User: A methionine sits on a helix of this target, in a site that also takes in loops and a strand. The protein is an antibiotic biosynthesis monooxygenase domain protein from Leadbettera azotonutricia.

Target: MKPCSCLLYLFSMLIRYNTAITLIRKDYMVKVIATNYLNPDKAKDAEPIFRELIAATRKEKGCIEYRLFKKNGEPGVYVFIEEWESQPILDKHMASEHFTRLIPQIDKFKIKDMGVQILEEFK

Starting nanobody: DVQLVESGGGLVQAGGSLRLSCAASGFTYIDYMSYWGRQAPGKGREWVSGISKSGDYTAYASSVKGRFTISRDNAKNTLYLQMNNLKPEDTALYYCVKNVFRRDSSTGILLFLRYWGQGTQVTVSS

Backbone model:
Amino acid sequence: MKPCSCLLYLFSMLIRYNTAITLIRKDYMVKVIATNYLNPDKAKDAEPIFRELIAATRKEKGCIEYRLFKKNGEPGVYVFIEEWESQPILDKHMASEHFTRLIPQIDKFKIKDMGVQILEEFK
Amino acid sequence: DVQLVESGGGLVQAGGSLRLSCAASGFTYIDYMSYWGRQAPGKGREWVSGISKSGDYTAYASSVKGRFTISRDNAKNTLYLQMNNLKPEDTALYYCVKNVFRRDSSTGILLFLRYWGQGTQVTVSS
Repeated sequence: MKPCSCLLYLFSMLIRYNTAITLIRKDYMVKVIATNYLNPDKAKDAEPIFRELIAATRKEKGCIEYRLFKKNGEPGVYVFIEEWESQPILDKHMASEHFTRLIPQIDKFKIKDMGVQILEEFK
Repeated sequence: DVQLVESGGGLVQAGGSLRLSCAASGFTYIDYMSYWGRQAPGKGREWVSGISKSGDYTAYASSVKGRFTISRDNAKNTLYLQMNNLKPEDTALYYCVKNVFRRDSSTGILLFLRYWGQGTQVTVSS
């Protein structure tokens, strides 16, 4: 048996090590569409909560876009259109104090679960 | 469905330490974003600490920063809160919360779901 298997193993480890330590990563921007379905009769009461969430979120490093839209012709449907510098930045946002405090406060107005689409730009 | 069970609470003297665990079980294999909250008697719920799904980002309420450490073991589906230098004002029911995504099979859209544990009592005596 030749020691070539040991050399291949060491080469594989060096590749992983170099990738982990010297990686020049190109973080891809993440586009998000988040649709909230609220009871139309109560939706106005949720708007102050959304305003606070928007204000806090726009201060986050790596938040490129964070805008809320009322869906035309569909009362009670509110759509966030978001852009983040990377997936780790979006993950940080979803673990933030303001997100974890404010989003549960919307629950009492919801008629169904929030729908989320995480998108990558086609180039 | 995801079920959350907290453990590790109890009675401890001021200055002591406790380690809370939140074991998640269920049929789903959805990404989790998680946090600990607490509720002292007669008070509203207070966010304590959060952690991203990868564990790369952690955040703490100012009242616990430097004393509490959140961590997770994704292989065991378990969330932890190491609580050091405990104070009487830390007395509360501690509960974990997990935010998860579930893909809707008919549309492919991610449903954002939230699960709550029932909590474990921490009592810090002076």

How do they meet?

Model: Numbering each chain sequentially, that methionine is the target's M94. The nanobody's CDR1, CDR2 and framework cover the helical region, while CDR3 also pairs with the target backbone at M114 and V116. Every structure and binding outcome here comes from modeling, with nothing measured. Each nanobody mutant is compared with the parent, the best design so far.

User: What does Y57W do in CDR2?

Model: Predicted binding is weaker. Tyrosine lies against the target's K92 and A95, whereas tryptophan keeps only K92. The binder's Y35 also loses its hydrogen bond to the target's T100 backbone, suggesting that the larger ring shifts the fit.

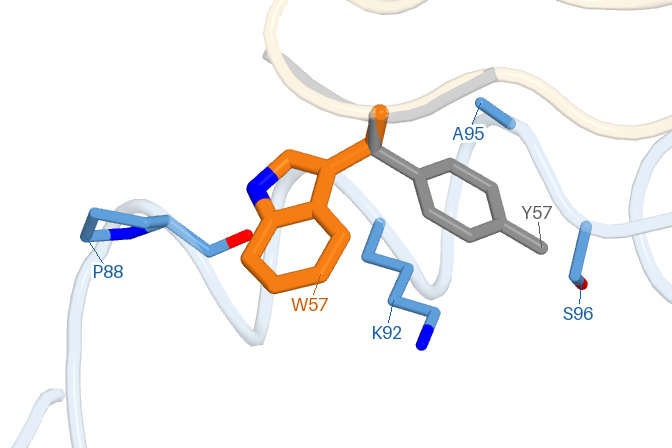
Y57W near the target's K92 and A95, with the old side chain gray, the new one orange and target residues blue. Throughout, dashed lines are the polar contacts of just the one model drawn; some don't hold up in repeat predictions, and the text doesn't count them.

User: And Y57W+F112P?

Model: Predicted affinity falls sharply, and no reliable bound arrangement emerges. In CDR3, F112 normally touches the target's F99 and forms a backbone hydrogen bond with its M114. Proline lacks both the aromatic ring and the backbone NH, which may explain a loss beyond that of Y57W alone.

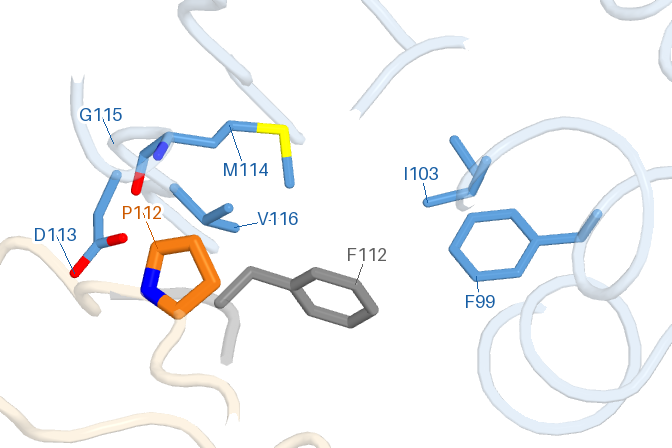
F112P beside the target's F99 and M114.

User: What about Y57E+I109L?

Model: The calculation strongly disfavors it. Glutamate trades the target's K92 and A95 for P88, while leucine in CDR3 keeps Q117 but loses G115. The binder's Y35 and W47 both lose hydrogen bonds to the target's T100, so the disturbance spreads.

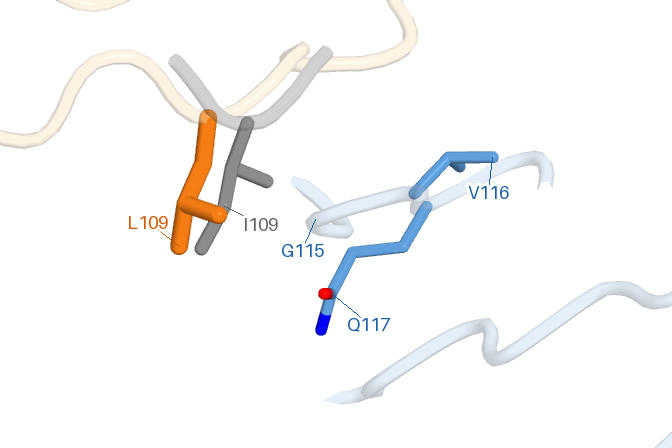
I109L alongside the target's G115 and Q117.

User: How does M33A fare in CDR1?

Model: Predicted binding is stronger, making this the new parent. Methionine rests on the target's M94, while alanine meets A95 instead. A short side chain probably fits more easily against this helix.

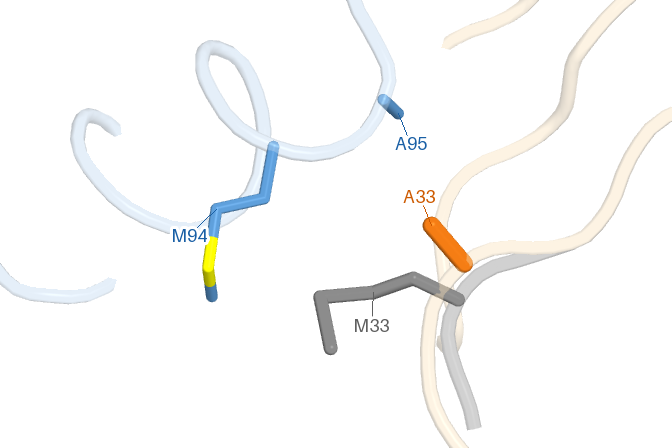
M33A facing the target's M94 and A95.

User: What happens with I51Y+L110E?

Model: Predicted binding is greatly reduced. CDR2 position 51 only grazes the target's A95 either way. Glutamate in CDR3 keeps the backbone bond to the target's V116 but loses leucine's packing against V116 and I118. A charge plausibly suits that nonpolar patch poorly, though I51Y may contribute.

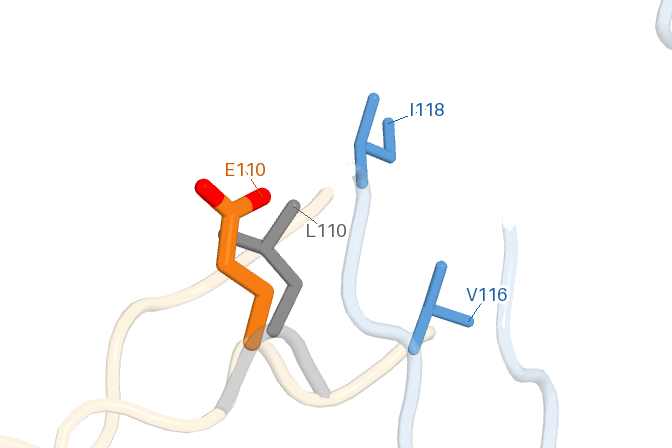
L110E next to the target's V116 and I118.

User: And Y57D+I109L?

Model: Predicted affinity falls. Aspartate still touches the target's K92, but forms no salt bridge despite the opposite charge. Leucine again gives up the target's G115. Either mutation could be responsible.

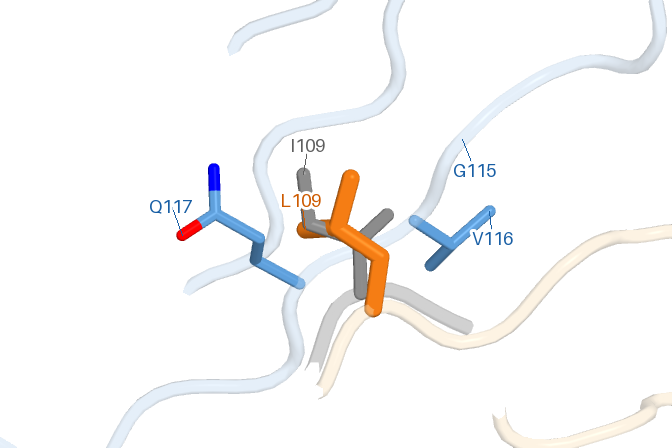
I109L by the target's G115, V116 and Q117.

User: What about Y32F+R114T?

Model: Predicted binding is essentially unchanged, so the parent stays. Without the hydroxyl, CDR1 position 32 loses hydrogen bonds to the target's Q87 and D91 but keeps M94. Threonine in CDR3 abandons arginine's packing on the target's I103 and P104 and its salt bridge to D107. It also removes a positive charge near the target's K110, which may compensate.

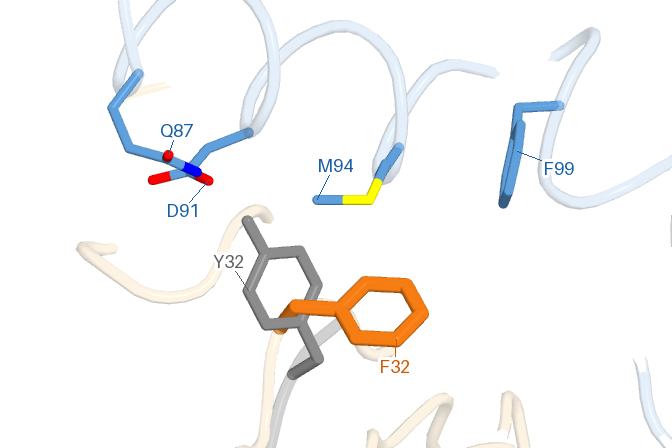
Y32F near the target's Q87, D91 and M94.

User: How does F112V+R114L compare?

Model: This mutant is disfavored by the calculation. Valine keeps the backbone bond to the target's M114 and touches V116, but no longer reaches F99. Leucine retains only the target's P104, and the binder's Y32 loses its hydrogen bonds. Shortening position 112 is a plausible cause, though it is not isolated.

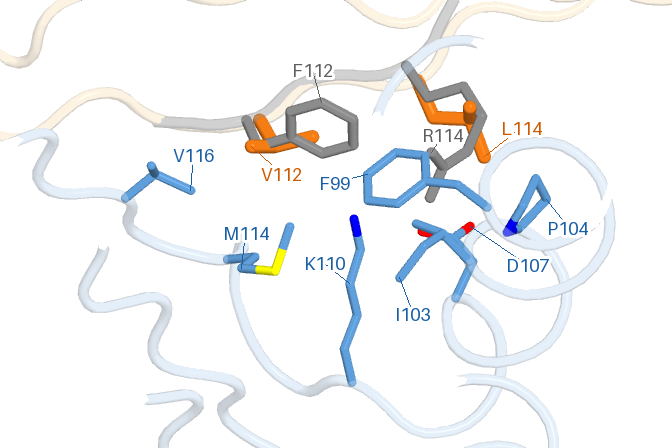
F112V+R114L near the target's F99, P104, D107 and M114.

User: What does S52I+R114K give?

Model: Much weaker predicted binding. Isoleucine in CDR2 presses against the target's D91, which serine only brushes, and the binder's Y32 loses its hydrogen bond there. Lysine hardly reaches the target's P104 or D107. Since the mutant with T114 tolerates losing those contacts, crowding at D91 may matter more.

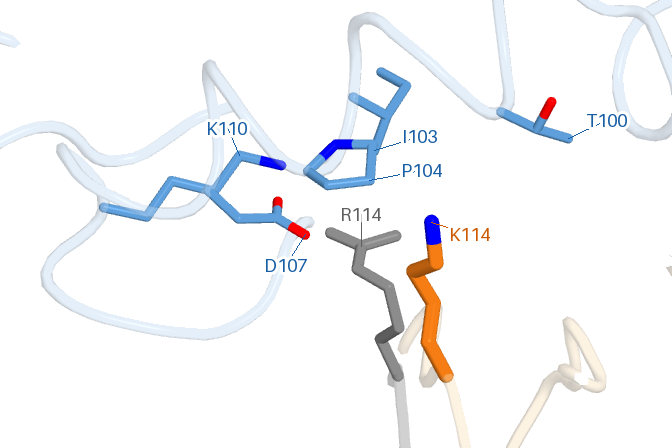
R114K beside the target's P104, D107 and K110.

User: And Y32L+A33N?

Model: Predicted binding is improved, and the pair becomes the parent. Leucine keeps the target's M94 while giving up Q87 and D91. Asparagine stays against the target's A95 and adds a hydrogen bond to the M94 backbone. The gain cannot be assigned to either alone.

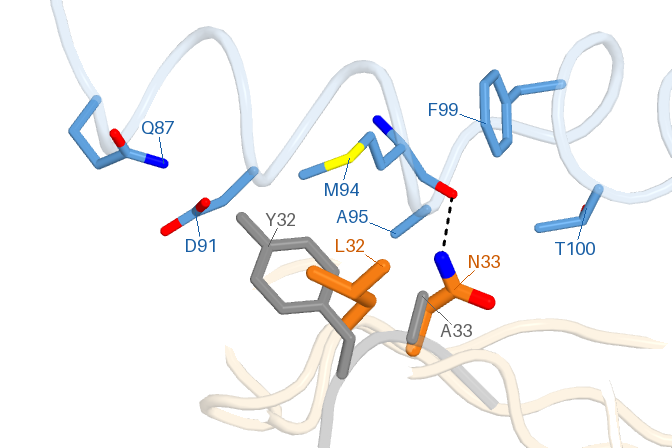
Y32L+A33N near the target's D91, M94 and A95.

User: What about D56Y+Y57K?

Model: Predicted affinity drops steeply. CDR2 position 56 has no lasting target contact before or after. Lysine scarcely touches the target's K92, where tyrosine packs, and repulsion between the two lysines may add to the cost.

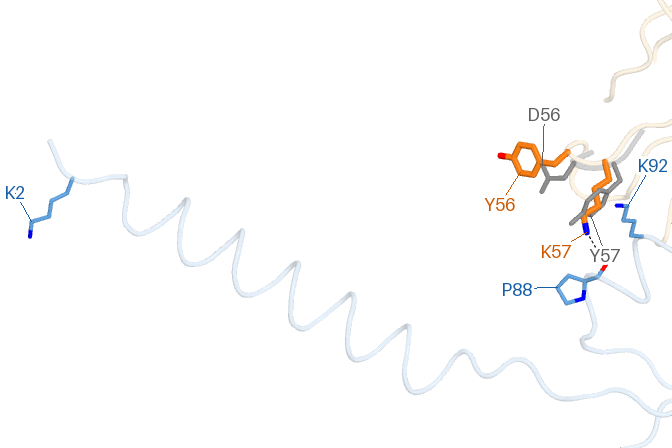
D56Y+Y57K with the target's K2, P88 and K92.

User: How does L32V+N33A fare?

Model: The calculation favors it, so it takes over as parent. Valine holds the target's M94 and alanine holds A95, although asparagine's hydrogen bond is gone. The binder's Y35 regains its bond to the target's T100 backbone, and Y57 returns to the target's A95. Compact side chains may let these neighbors settle.

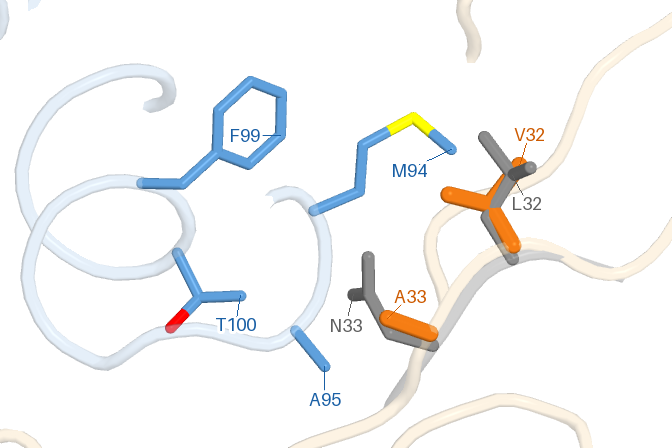
L32V+N33A facing the target's M94 and A95.

User: And L110F+L111I in CDR3?

Model: Predicted affinity holds about level, and neither mutation is kept. Phenylalanine preserves leucine's backbone bond and its packing on the target's V116 and I118, consistent with a patch that accepts different nonpolar shapes. Position 111 goes from skimming the target's M114 to touching D113.

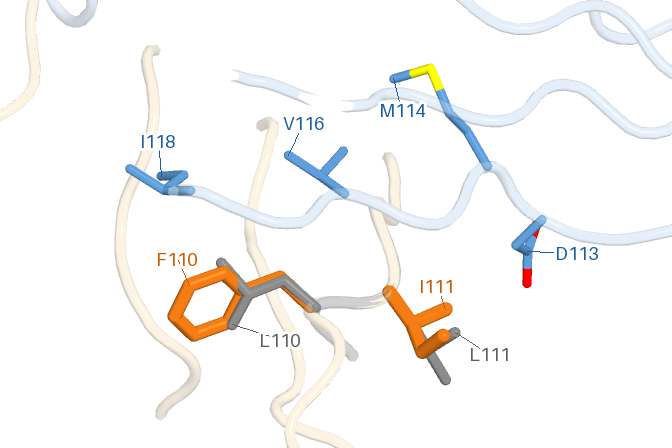
L110F+L111I along the target's D113, M114, V116 and I118.

User: What about N99Y+L113R, also in CDR3?

Model: Predicted binding is reduced. Asparagine hardly meets the target's T100, whereas tyrosine bonds to its backbone and packs against F99, T100 and P104. Arginine adds a salt bridge to the target's D113, which leucine merely touches. However, the binder's Y35 loses its T100 bond and W47 loses packing on the target's T100 and R101, so new contacts seem to displace useful ones.

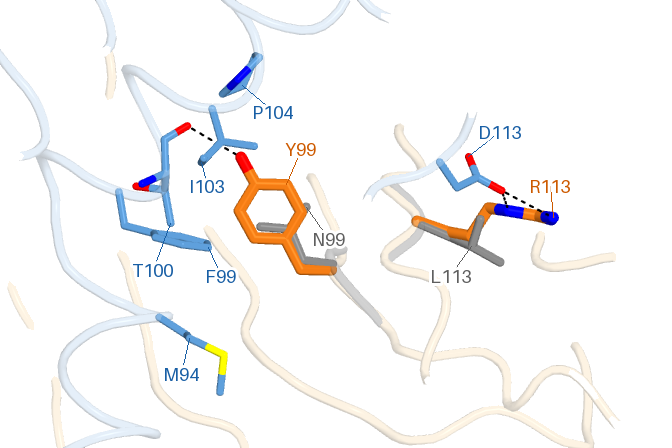
N99Y+L113R near the target's F99, T100, P104 and D113.

User: What does F101Y do?

Model: It leaves predicted binding about the same and is not adopted. This CDR3 ring keeps the target's V116 and exchanges M94 for I118. The binder's F112 picks up the target's M94, perhaps balancing the exchange.

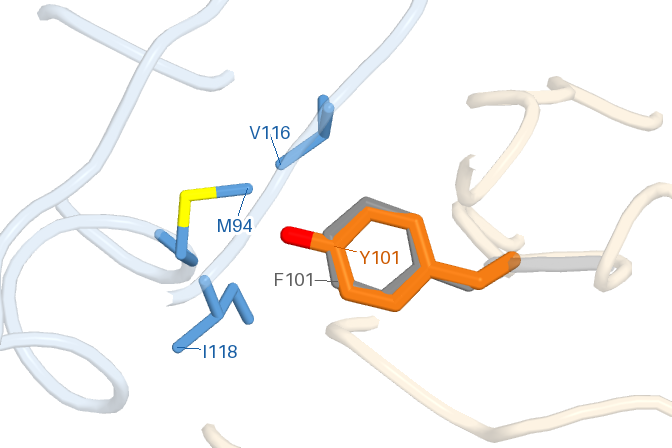
F101Y among the target's M94, V116 and I118.

User: And K53R+F112L?

Model: The calculation has no clear preference, so the parent remains. Arginine in CDR2 preserves lysine's salt bridge to the target's D91. Leucine keeps the backbone bond and the packing on the target's F99 and M114, suggesting that an aromatic ring is optional here.

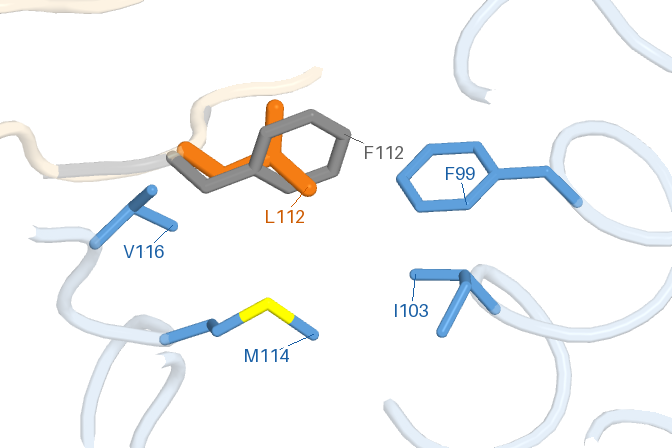
F112L against the target's F99 and M114.

User: How about Y35W+R114N?

Model: Predicted binding hardly changes, and the parent is retained. Tryptophan in CDR1 still rests on the target's T100 but lacks tyrosine's hydrogen bond. Asparagine replaces the salt bridge to the target's D107 with a hydrogen bond and loses arginine's packing, while the binder's F112 picks up the target's I103.

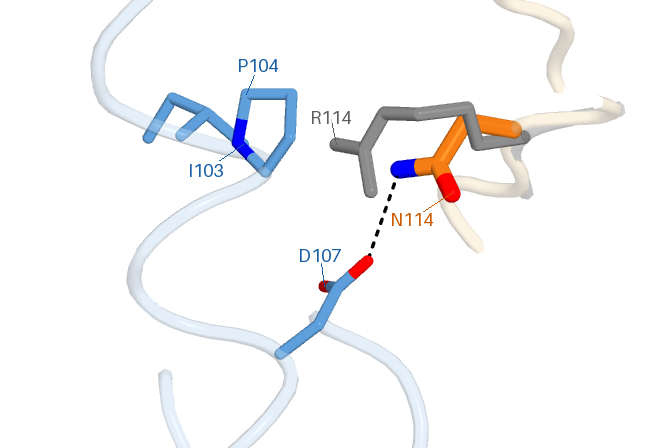
R114N near the target's I103, P104 and D107.

User: Which design comes out best overall?

Model: The one carrying Y32V+M33A relative to the start. Its predicted binding is far stronger, and its interface is modeled with confidence.

Final nanobody: DVQLVESGGGLVQAGGSLRLSCAASGFTYIDVASYWGRQAPGKGREWVSGISKSGDYTAYASSVKGRFTISRDNAKNTLYLQMNNLKPEDTALYYCVKNVFRRDSSTGILLFLRYWGQGTQVTVSS

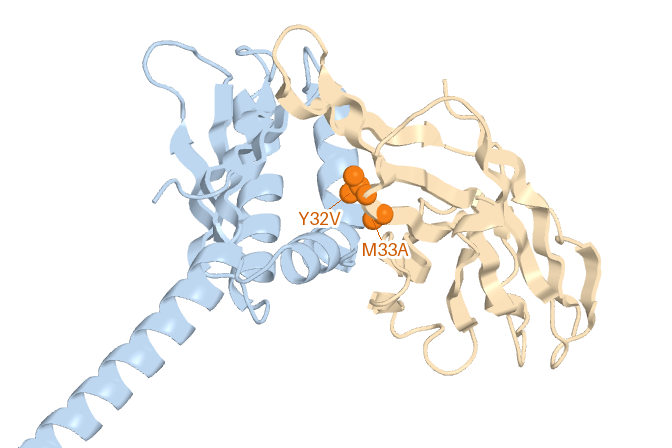
The final complex, with the target pale blue, the binder pale orange and the side chains at Y32V+M33A as orange spheres.

User: What does this target want from a binder?

Model: The predictions favor compact side chains at binder positions 32 and 33, against the target's M94 and A95. Around them, they favor keeping Y57 against the target's K92, a positive residue at 53 for its D91, and Y35 and W47 on its T100.

In CDR3, they favor backbone pairing with the target's M114 and V116, supported by leucine or phenylalanine at binder positions 110 and 112, an aromatic ring at 101 and isoleucine at 109. The salt bridge from the binder's R114 appears dispensable.

They argue against tryptophan at binder position 57 and proline at 112. With less certainty, because the mutations come in pairs, they also discourage charge at 57 or 110, valine at 112, and extra bulk at 52 or 99.